# Designing a minibinder for a Chlamydomonas cytochrome b5 domain protein

The target was a cytochrome b5 heme-binding domain-containing protein from Chlamydomonas, and the starting design was a helical minibinder of 84 residues. All structures and binding outcomes here were computed, not measured.

Target sequence: MTSPKTFTREEVAKHNTAADCWIVINRNGQRRVFDVSNYLQFHPGGARIILEGAGTDMTQQFYSVRHGAAALRSLDRYFIGLLEQPRGPDGFWGCLSTWFRGR

Starting design: SEELRRRLLERPGGLEEFRRILAELIANGELTPEIMRYVLEYLKEEGEEEILDILESIVYDDEFKTDEEMFEALVRALARWLAQ

Predicted complex (target, then binder):
């Protein structure tokens, strides 16, 4: 079984237009990358709210609206891979990143 | 204050009391990195996965220049969650 592809934040950031739109949503402890280019015109909340976050992590925006199970299944169809996890140095950031990895 | 910290660490009598204590700590500027660890454990035990996903996204966001900037973003996210 092939592991999902991983992308860098820099790669994701390049996909920031209506014709080529990727977003990142962290769900269940995984930072998931979605190519939603072909979904924008069908989004019930409109294309603009997604385009405002194109090429970025939209986790907080995603959870600001209650999305039901059907919306989550629809989103999963556009999954293309995972955002690579940066390695944290020592200190507070390192402690938190380790905690979240073991989550 | 030490009293608020102690009440949080002694496991509040439910999510509502936890939220109230956390709100007071934030308002007083008393939420520290050490206390943040306990907050995360409580949220995990209560199954508050949506806020945990938000906090994790902040920790992995490489646009923060310092631990202080990241911590302030975590506190802001918690404050927004408490206001809901």
């Amino acid at each position: 079984m092939t592991s999902p592809k991983t992308f860098t934040r820099e790669e994701v950031a390049k996909h920031n237009t209506a014709a080529d739109c990727w977003i990142v949503i962290n769900r269940n402890g995984q930072r998931r990358v979605f190519d939603v280019s072909n979904y924008l015109q069908f989004h019930p909340g409109g294309a603009r709210i997604i385009l405002e976050g194109a090429g970025t992590d939209m986790t907080q925006q995603f959870y600001s609206v209650r999305h039901g199970a059907a919306a989550l299944r629809s989103l999963d169809r556009y999954f293309i891979g995972l955002l690579e996890q940066p390695r944290g140095p020592d200190g507070f950031w390192g402690c938190l990143s380790t905690w979240f990895r073991g989550r | 204050s030490e009293e608020l910290r102690r009440r949080l660490l002694e496991r509040p009598g439910g999510l509502e009391e936890f939220r109230r204590i956390l709100a007071e700590l934030i308002a007083n500027g008393e939420l520290t990195p050490e206390i943040m660890r306990y907050v995360l454990e409580y949220l995990k035990e209560e199954g508050e996965e949506e806020i945990l996903d938000i906090l994790e996204s902040i920790v992995y966001d490489d646009e923060f220049k310092t631990d202080e900037e990241m911590f302030e973003a975590l506190v802001r996210a918690l404050a927004r969650w408490l206001a809901q």

The binder's fourth helix lay across the middle of the site, meeting the target's Asn26 to Gly29, Tyr63 and Arg103. Its third helix leaned on the target's Trp99 and Phe100, and its fifth met the target's Phe92 and Trp93. Each variant was built from the best design so far, called the current lead, and compared with it.

## 1. L40E and S57D

For L40E with S57D, the predicted call was far worse binding. The binder's Leu40 had packed against the target's Trp99 and Phe100, and its Ser57 against the target's Thr59. The variant could not be placed reliably on the target. A carboxylate is costly to bury against aromatic rings, but this pair alone could not show which replacement was responsible.

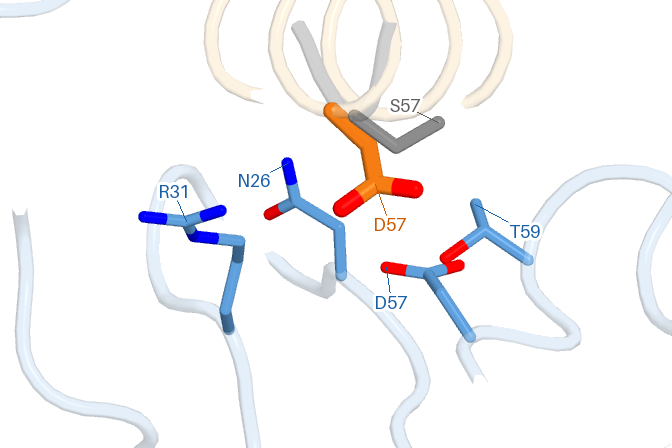
S57D near the target's Asn26, Arg31, Asp57 and Thr59, with the old side chain gray, the new one orange and target residues blue. The close-ups each come from a single predicted structure, whose polar contacts are dashed; a bond that most other predictions lack is treated as absent in the text.

## 2. D53N

Carrying D53N, the binder was predicted to bind less well than the current lead. Its Asp53 had hydrogen-bonded to the target's Asn26, Tyr63 and the backbone of Asn28 and Gly29, and formed a salt bridge with the target's Arg103. With asparagine, no dependable pose emerged. The amide is similar in size but uncharged, and swaps an acceptor for a donor, which suggested that the site needed the carboxylate itself.

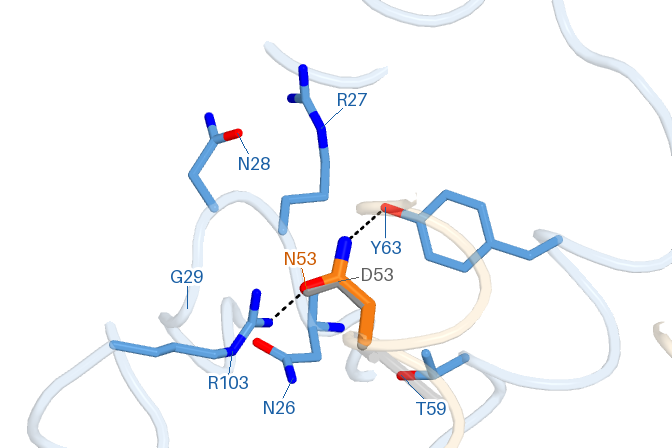
D53N beside the target's Asn26 to Gly29, Tyr63 and Arg103.

## 3. E49K

E49K brought essentially no change in predicted binding. The binder's Glu49 had made a salt bridge and a backbone hydrogen bond with the target's Arg103, whereas lysine only grazed that arginine and the target's Asn28. Elsewhere, the binder's Ser57 gained hydrogen bonds to the target's Asp57 and Thr59. Since reversing the charge was tolerated, this salt bridge appeared dispensable.

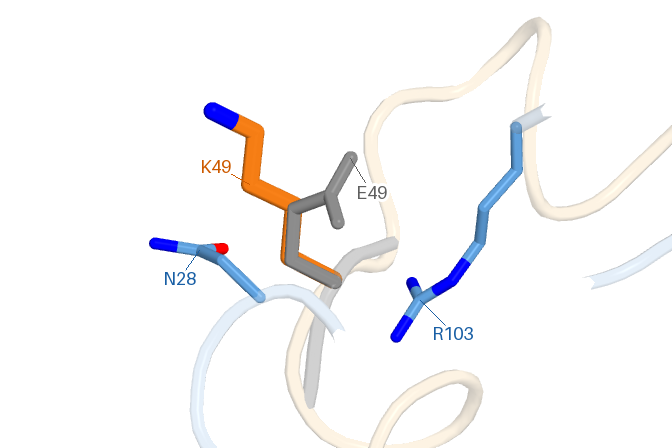
E49K near the target's Asn28 and Arg103.

## 4. L40V and D53G

L40V with D53G was predicted to make binding much weaker, and the complex became uncertain. Valine shortened the binder's reach toward the target's Trp99 and Phe100. Glycine removed the carboxylate held between the target's Asn28 loop and Arg103, and it also tends to destabilize helices. Either could have contributed.

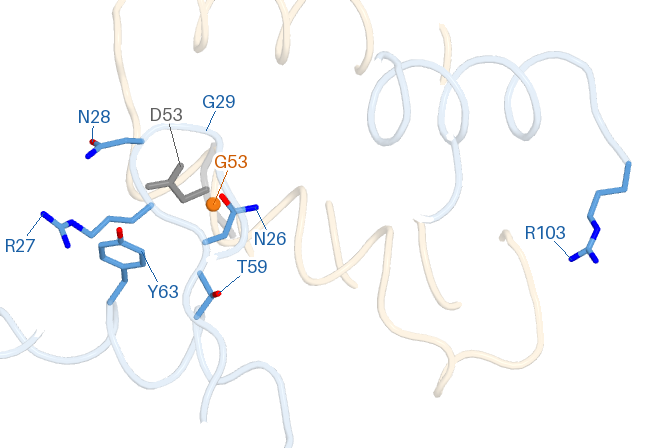
D53G beside the target's Asn26 to Gly29, Tyr63 and Arg103.

## 5. D53Q and E56L

With D53Q and E56L, expected affinity was far lower than the current lead's. The binder's Glu56 had hydrogen-bonded to the target's Asn26, packed on its Gly29 and Phe100, and paired with its Arg103. The variant, which had no reliable pose, neutralized both this acid and the binder's Asp53. Losing their charges together plausibly left the target's arginine poorly compensated.

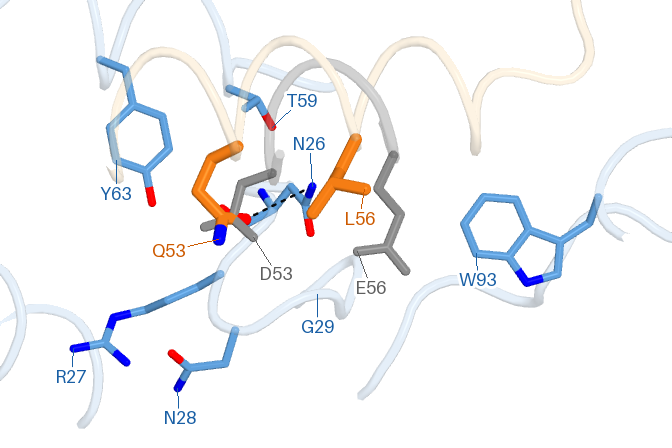
D53Q and E56L with the target's Asn26 to Gly29, Tyr63 and Trp93.

## 6. L40F and Y60D

For L40F with Y60D, the computed verdict was worse binding. The binder's Tyr60 had rested against the target's Arg31, Gln85, Pro86 and Ser97, hydrogen-bonding to the backbone of that serine. Aspartate lacks the ring and the reach for this, while phenylalanine at binder position 40 may have crowded the target's Trp99 and Phe100. No trustworthy pose was available to test either idea.

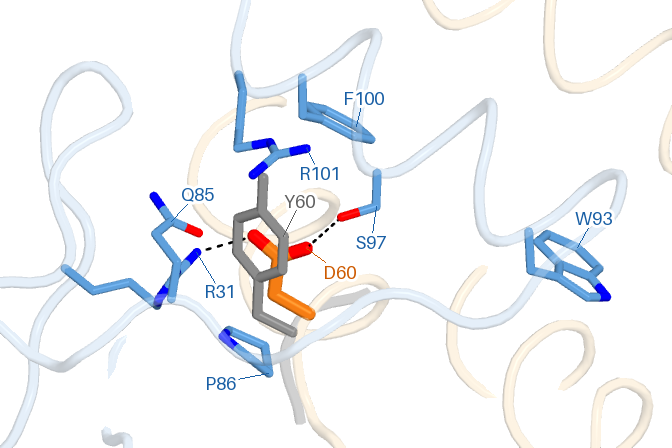
Y60D among the target's Arg31, Gln85, Pro86 and Ser97.

## 7. M36F and E56L

Carrying M36F and E56L, the binder was impaired in predicted binding, and its placement was uncertain. Its Met36 had made no consistent target contact. Leucine at binder position 56 could in principle pack on the target's Phe100, but could not keep the polar bonds to the target's Asn26 and Arg103. That loss was a plausible cause, although the added bulk at position 36 could not be excluded.

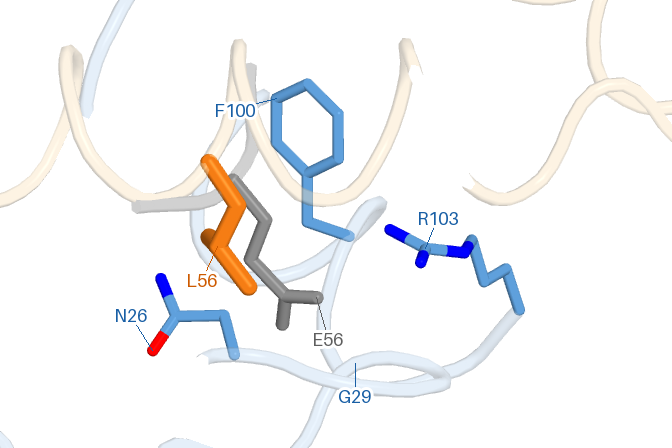
E56L near the target's Asn26, Gly29, Phe100 and Arg103.

## 8. S57D

S57D alone left predicted binding about the same. The binder's new aspartate gave up serine's contact with the target's Thr59 and found no lasting partner. The pose shifted: the binder's Asp53 left the target's Asn26, while its Met36 reached the target's Phe92 and its Lys65 made a backbone hydrogen bond with the target's Arg87. This tolerance pointed to L40E, alone or in combination, as the likelier problem in variant 1.

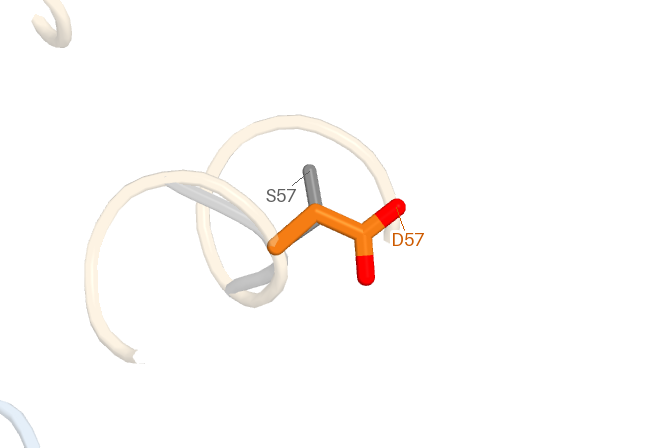
S57D with the old binder laid onto the new pose, and no target residue close enough to be drawn.

## 9. F71A

On this prediction, F71A made binding much stronger. The binder's Phe71 had packed on the target's Phe92, whereas alanine touched the target's Trp93. The binder's Pro33 and Met36 also gained contact with that tryptophan, and Met36 reached the target's Leu96. Meanwhile, the binder's Met70 and Leu74 let go of the target's Phe92, and its Val59 left the target's Trp93.

Removing the ring apparently opened room for the tryptophan between the binder's third and fifth helices. A smaller side chain can help when the target supplies a large one to fill the space. This variant became the current lead.

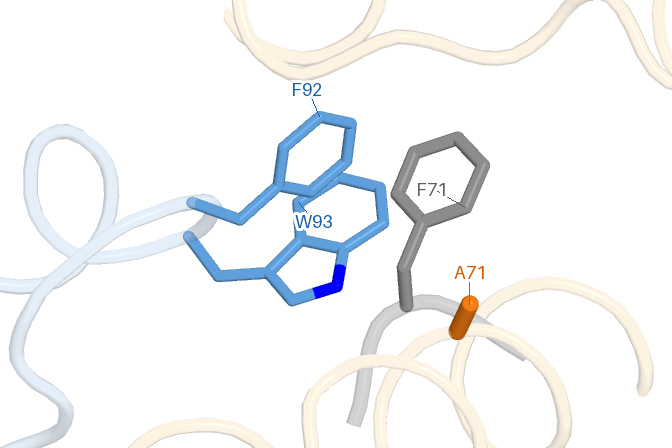
F71A beside the target's Phe92 and Trp93.

## 10. D62F and L74Q

With D62F and L74Q, predicted affinity fell far below that of the current lead. The binder's Asp62 had only brushed the target's Arg9, and phenylalanine packed against it. The binder's Leu74 had packed on the target's Trp93, but glutamine made just glancing contact there and with the target's Leu96 and Phe100. A polar amide in this hydrophobic patch was the likelier cause, though neither replacement was tried alone.

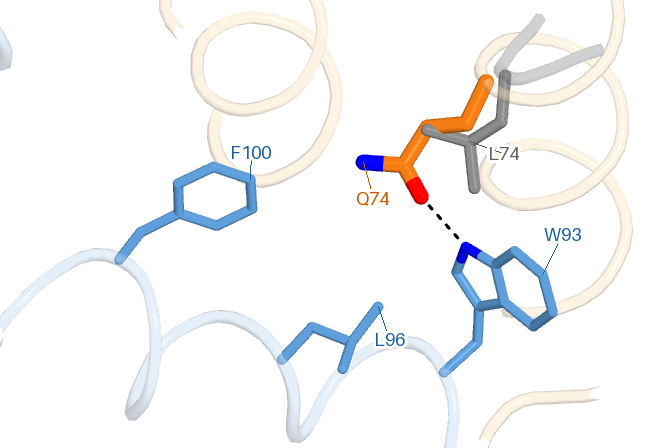
L74Q near the target's Trp93, Leu96 and Phe100.

## 11. E50Q

For E50Q, the prediction showed no real difference. Glutamine packed on the target's Tyr63 just as the binder's Glu50 had. The contact seemed to depend on the length and shape these side chains share, with little need for the charge.

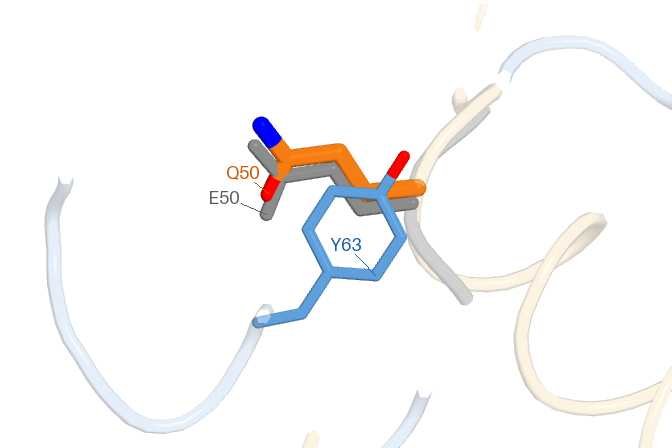
E50Q against the target's Tyr63.

## 12. L31H and Y60H

Carrying L31H and Y60H, the binder was expected to bind far less well. At binder position 31, leucine and histidine both merely skimmed the target's Trp93. At position 60, histidine kept contact with the target's Pro86 and Ser97 and gained a backbone hydrogen bond with its Arg9. However, it lost tyrosine's hydrogen bonds to the target's Gln85 and Ser97 backbone, and its packing on the target's Gly88. The shorter ring may have fitted poorly, but L31H could also have mattered.

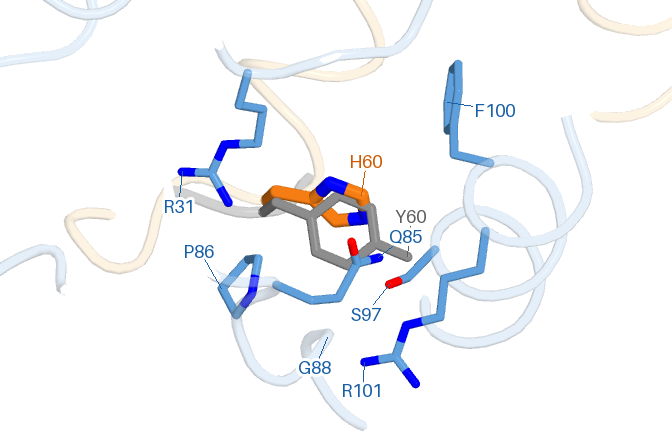
Y60H among the target's Gln85, Pro86, Gly88 and Ser97.

## 13. L52F

L52F gave a much worse binder in the model. The binder's Leu52 had sat against the target's Trp99 and Arg103, but phenylalanine met the target's Phe92 in a shifted pose. The binder's Pro33 and Met36 both lost the target's Trp93. The ring was probably too bulky for the original fit, and the rearrangement undid contacts gained with F71A.

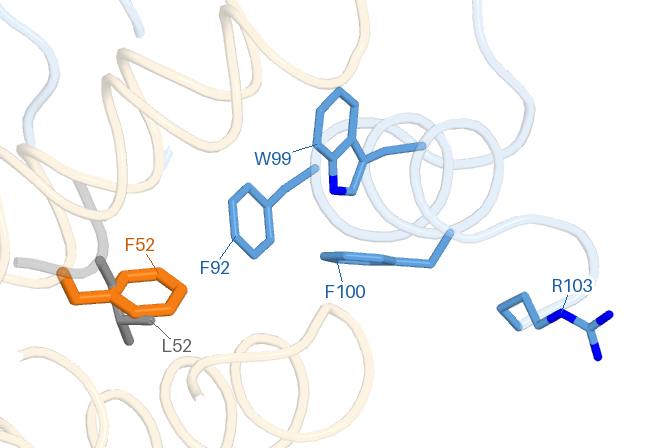
L52F with the target's Phe92, Trp99, Phe100 and Arg103.

## 14. L52V and E56W

L52V with E56W was predicted to weaken binding greatly, and no credible pose remained. Valine offered less reach toward the target's Trp99 and Arg103. Tryptophan put a large neutral ring where the binder's glutamate had bonded to the target's Asn26 and Arg103. Underpacking at one position and crowding at the other were both possible.

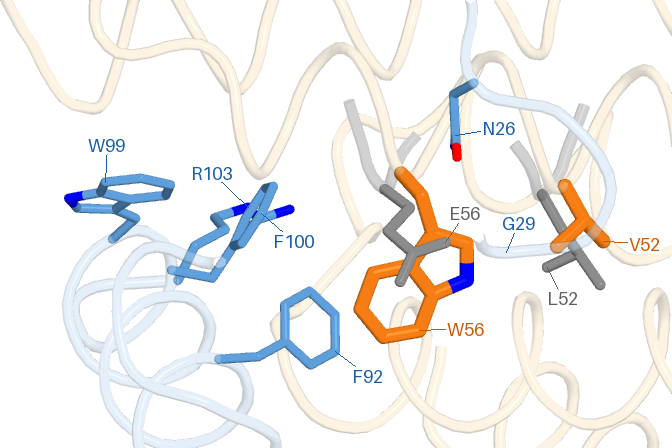
E56W and L52V near the target's Asn26, Trp99, Phe100 and Arg103.

## 15. D53L

With D53L, computed affinity was far lower, and the binder could not be positioned reliably. Leucine branches like aspartate, but its side chain can neither accept hydrogen bonds from the target's Asn28 and Gly29 backbone nor pair with the target's Arg103. Together with D53N, this argued that the site required the acid's chemistry as well as its shape.

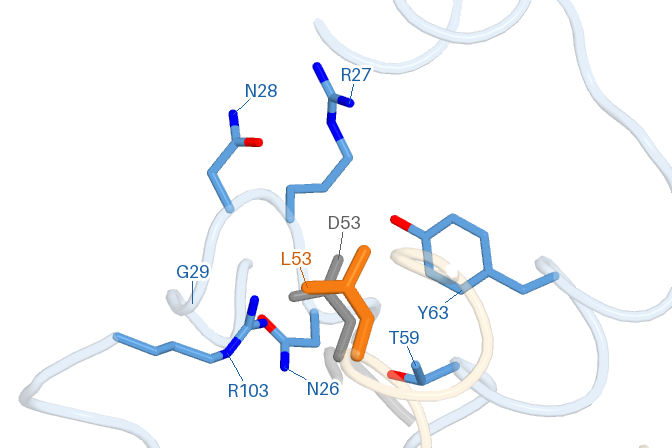
D53L beside the target's Asn26 to Gly29, Tyr63 and Arg103.

## 16. M70F

For M70F, the predicted call was worse binding. Methionine and phenylalanine both packed on the target's Pro89 and Trp93, so the contacts did not explain the drop. The binder's flexible methionine may simply have conformed better than a rigid ring.

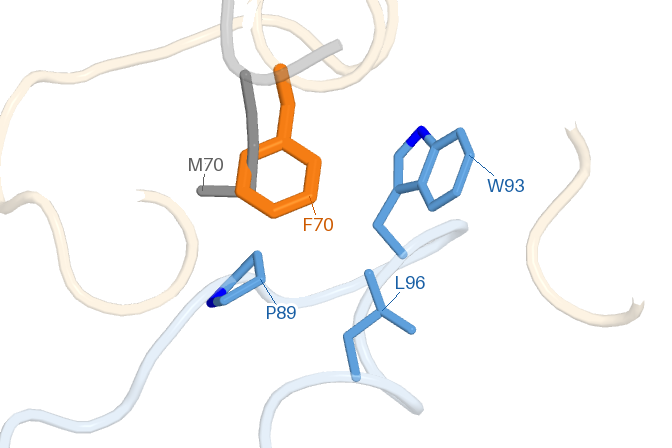
M70F near the target's Pro89, Trp93 and Leu96.

## 17. R37E and E49T

Carrying R37E and E49T, the binder improved in predicted binding. Its Arg37 had packed on the target's Trp99, while glutamate touched the target's Cys95. Threonine at binder position 49 exchanged the bonds to the target's Arg103 for packing on its Asn28. This agreed with the earlier sign that the salt bridge was expendable, but neither replacement could be credited separately. Both were carried forward with F71A in the new lead.

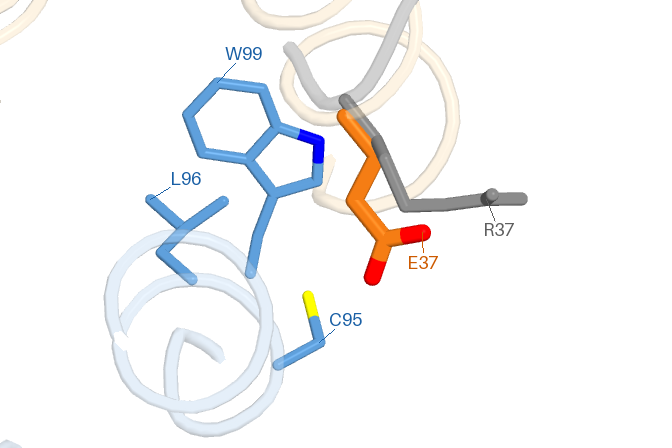
R37E near the target's Cys95, Leu96 and Trp99.

## 18. L31V

L31V produced a far poorer binder by prediction. Both side chains lay at the very edge of the target's Trp93, so direct contact explained little. Among other shifts, the binder's Met36, Glu37 and Val59 lost the target's Leu96, Cys95 and Pro89, respectively. The binder's Leu31 may have supported the loop beside its third helix, a role that histidine in variant 12 might also have filled poorly.

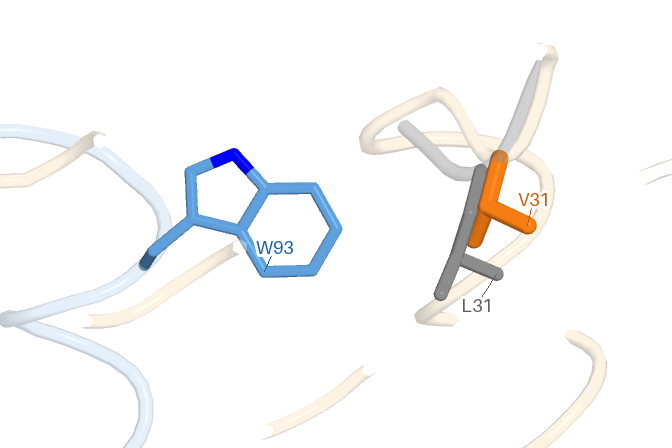
L31V near the target's Trp93.

## 19. L52Y and D67E

L52Y with D67E was expected to make binding much weaker, and the pose was left unresolved. Tyrosine placed a ring where the binder's leucine had fitted against the target's Trp99 and Arg103, echoing L52F. The binder's Asp67 had packed on the target's Phe92 and Trp93, with a backbone hydrogen bond to the latter. The longer glutamate may have disturbed this too.

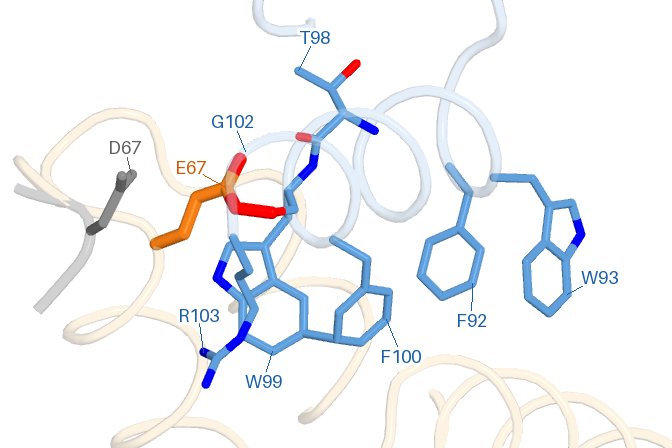
D67E with the target's Phe92, Trp93, Trp99 and Phe100.

## The final design

The best design was variant 17, combining F71A, R37E and E49T. It was predicted to bind far better than the start, with a confidently modelled interface.

Final sequence: SEELRRRLLERPGGLEEFRRILAELIANGELTPEIMEYVLEYLKEEGETEILDILESIVYDDEFKTDEEMAEALVRALARWLAQ

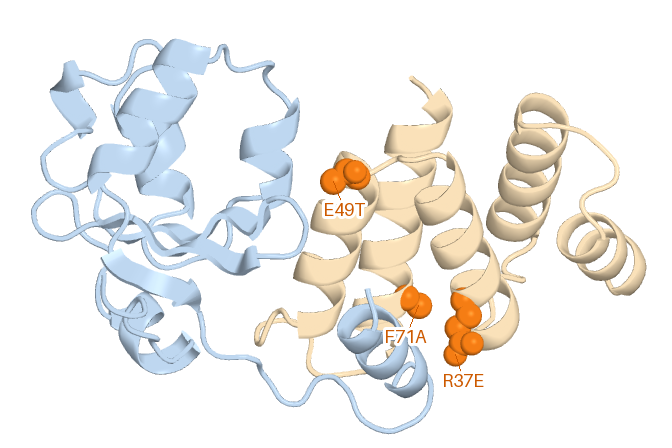
The final complex, with the target pale blue, the binder pale orange and side chains that differ from the start as orange spheres.

## What this target wants

The predictions favored an acidic center. The binder's Asp53 engaged the target's Asn28 loop, Tyr63 and Arg103, and its Glu56 engaged the target's Asn26 and Arg103. The case for Asp53 was firmer, because Glu56 was only ever changed alongside another residue.

They also favored room for the target's Trp93, with a small alanine at binder position 71 surrounded by Pro33, Met36, Met70 and Leu74. Leucines at binder positions 40 and 52 suited the target's Trp99, and the binder's Tyr60 supplied a ring and hydrogen bonds near the target's Gln85 and Ser97. The binder's Leu31 was worth keeping despite its slight contact.

Binder positions 49, 50 and 57 tolerated the charge changes tried, and Glu37 with Thr49 was favored as a pair. The predictions argued against neutralizing position 53, shortening position 31, or placing aromatic rings at 52, 70 or 71. Less directly, they discouraged polar side chains at 40 and 74 and shorter ones at 60.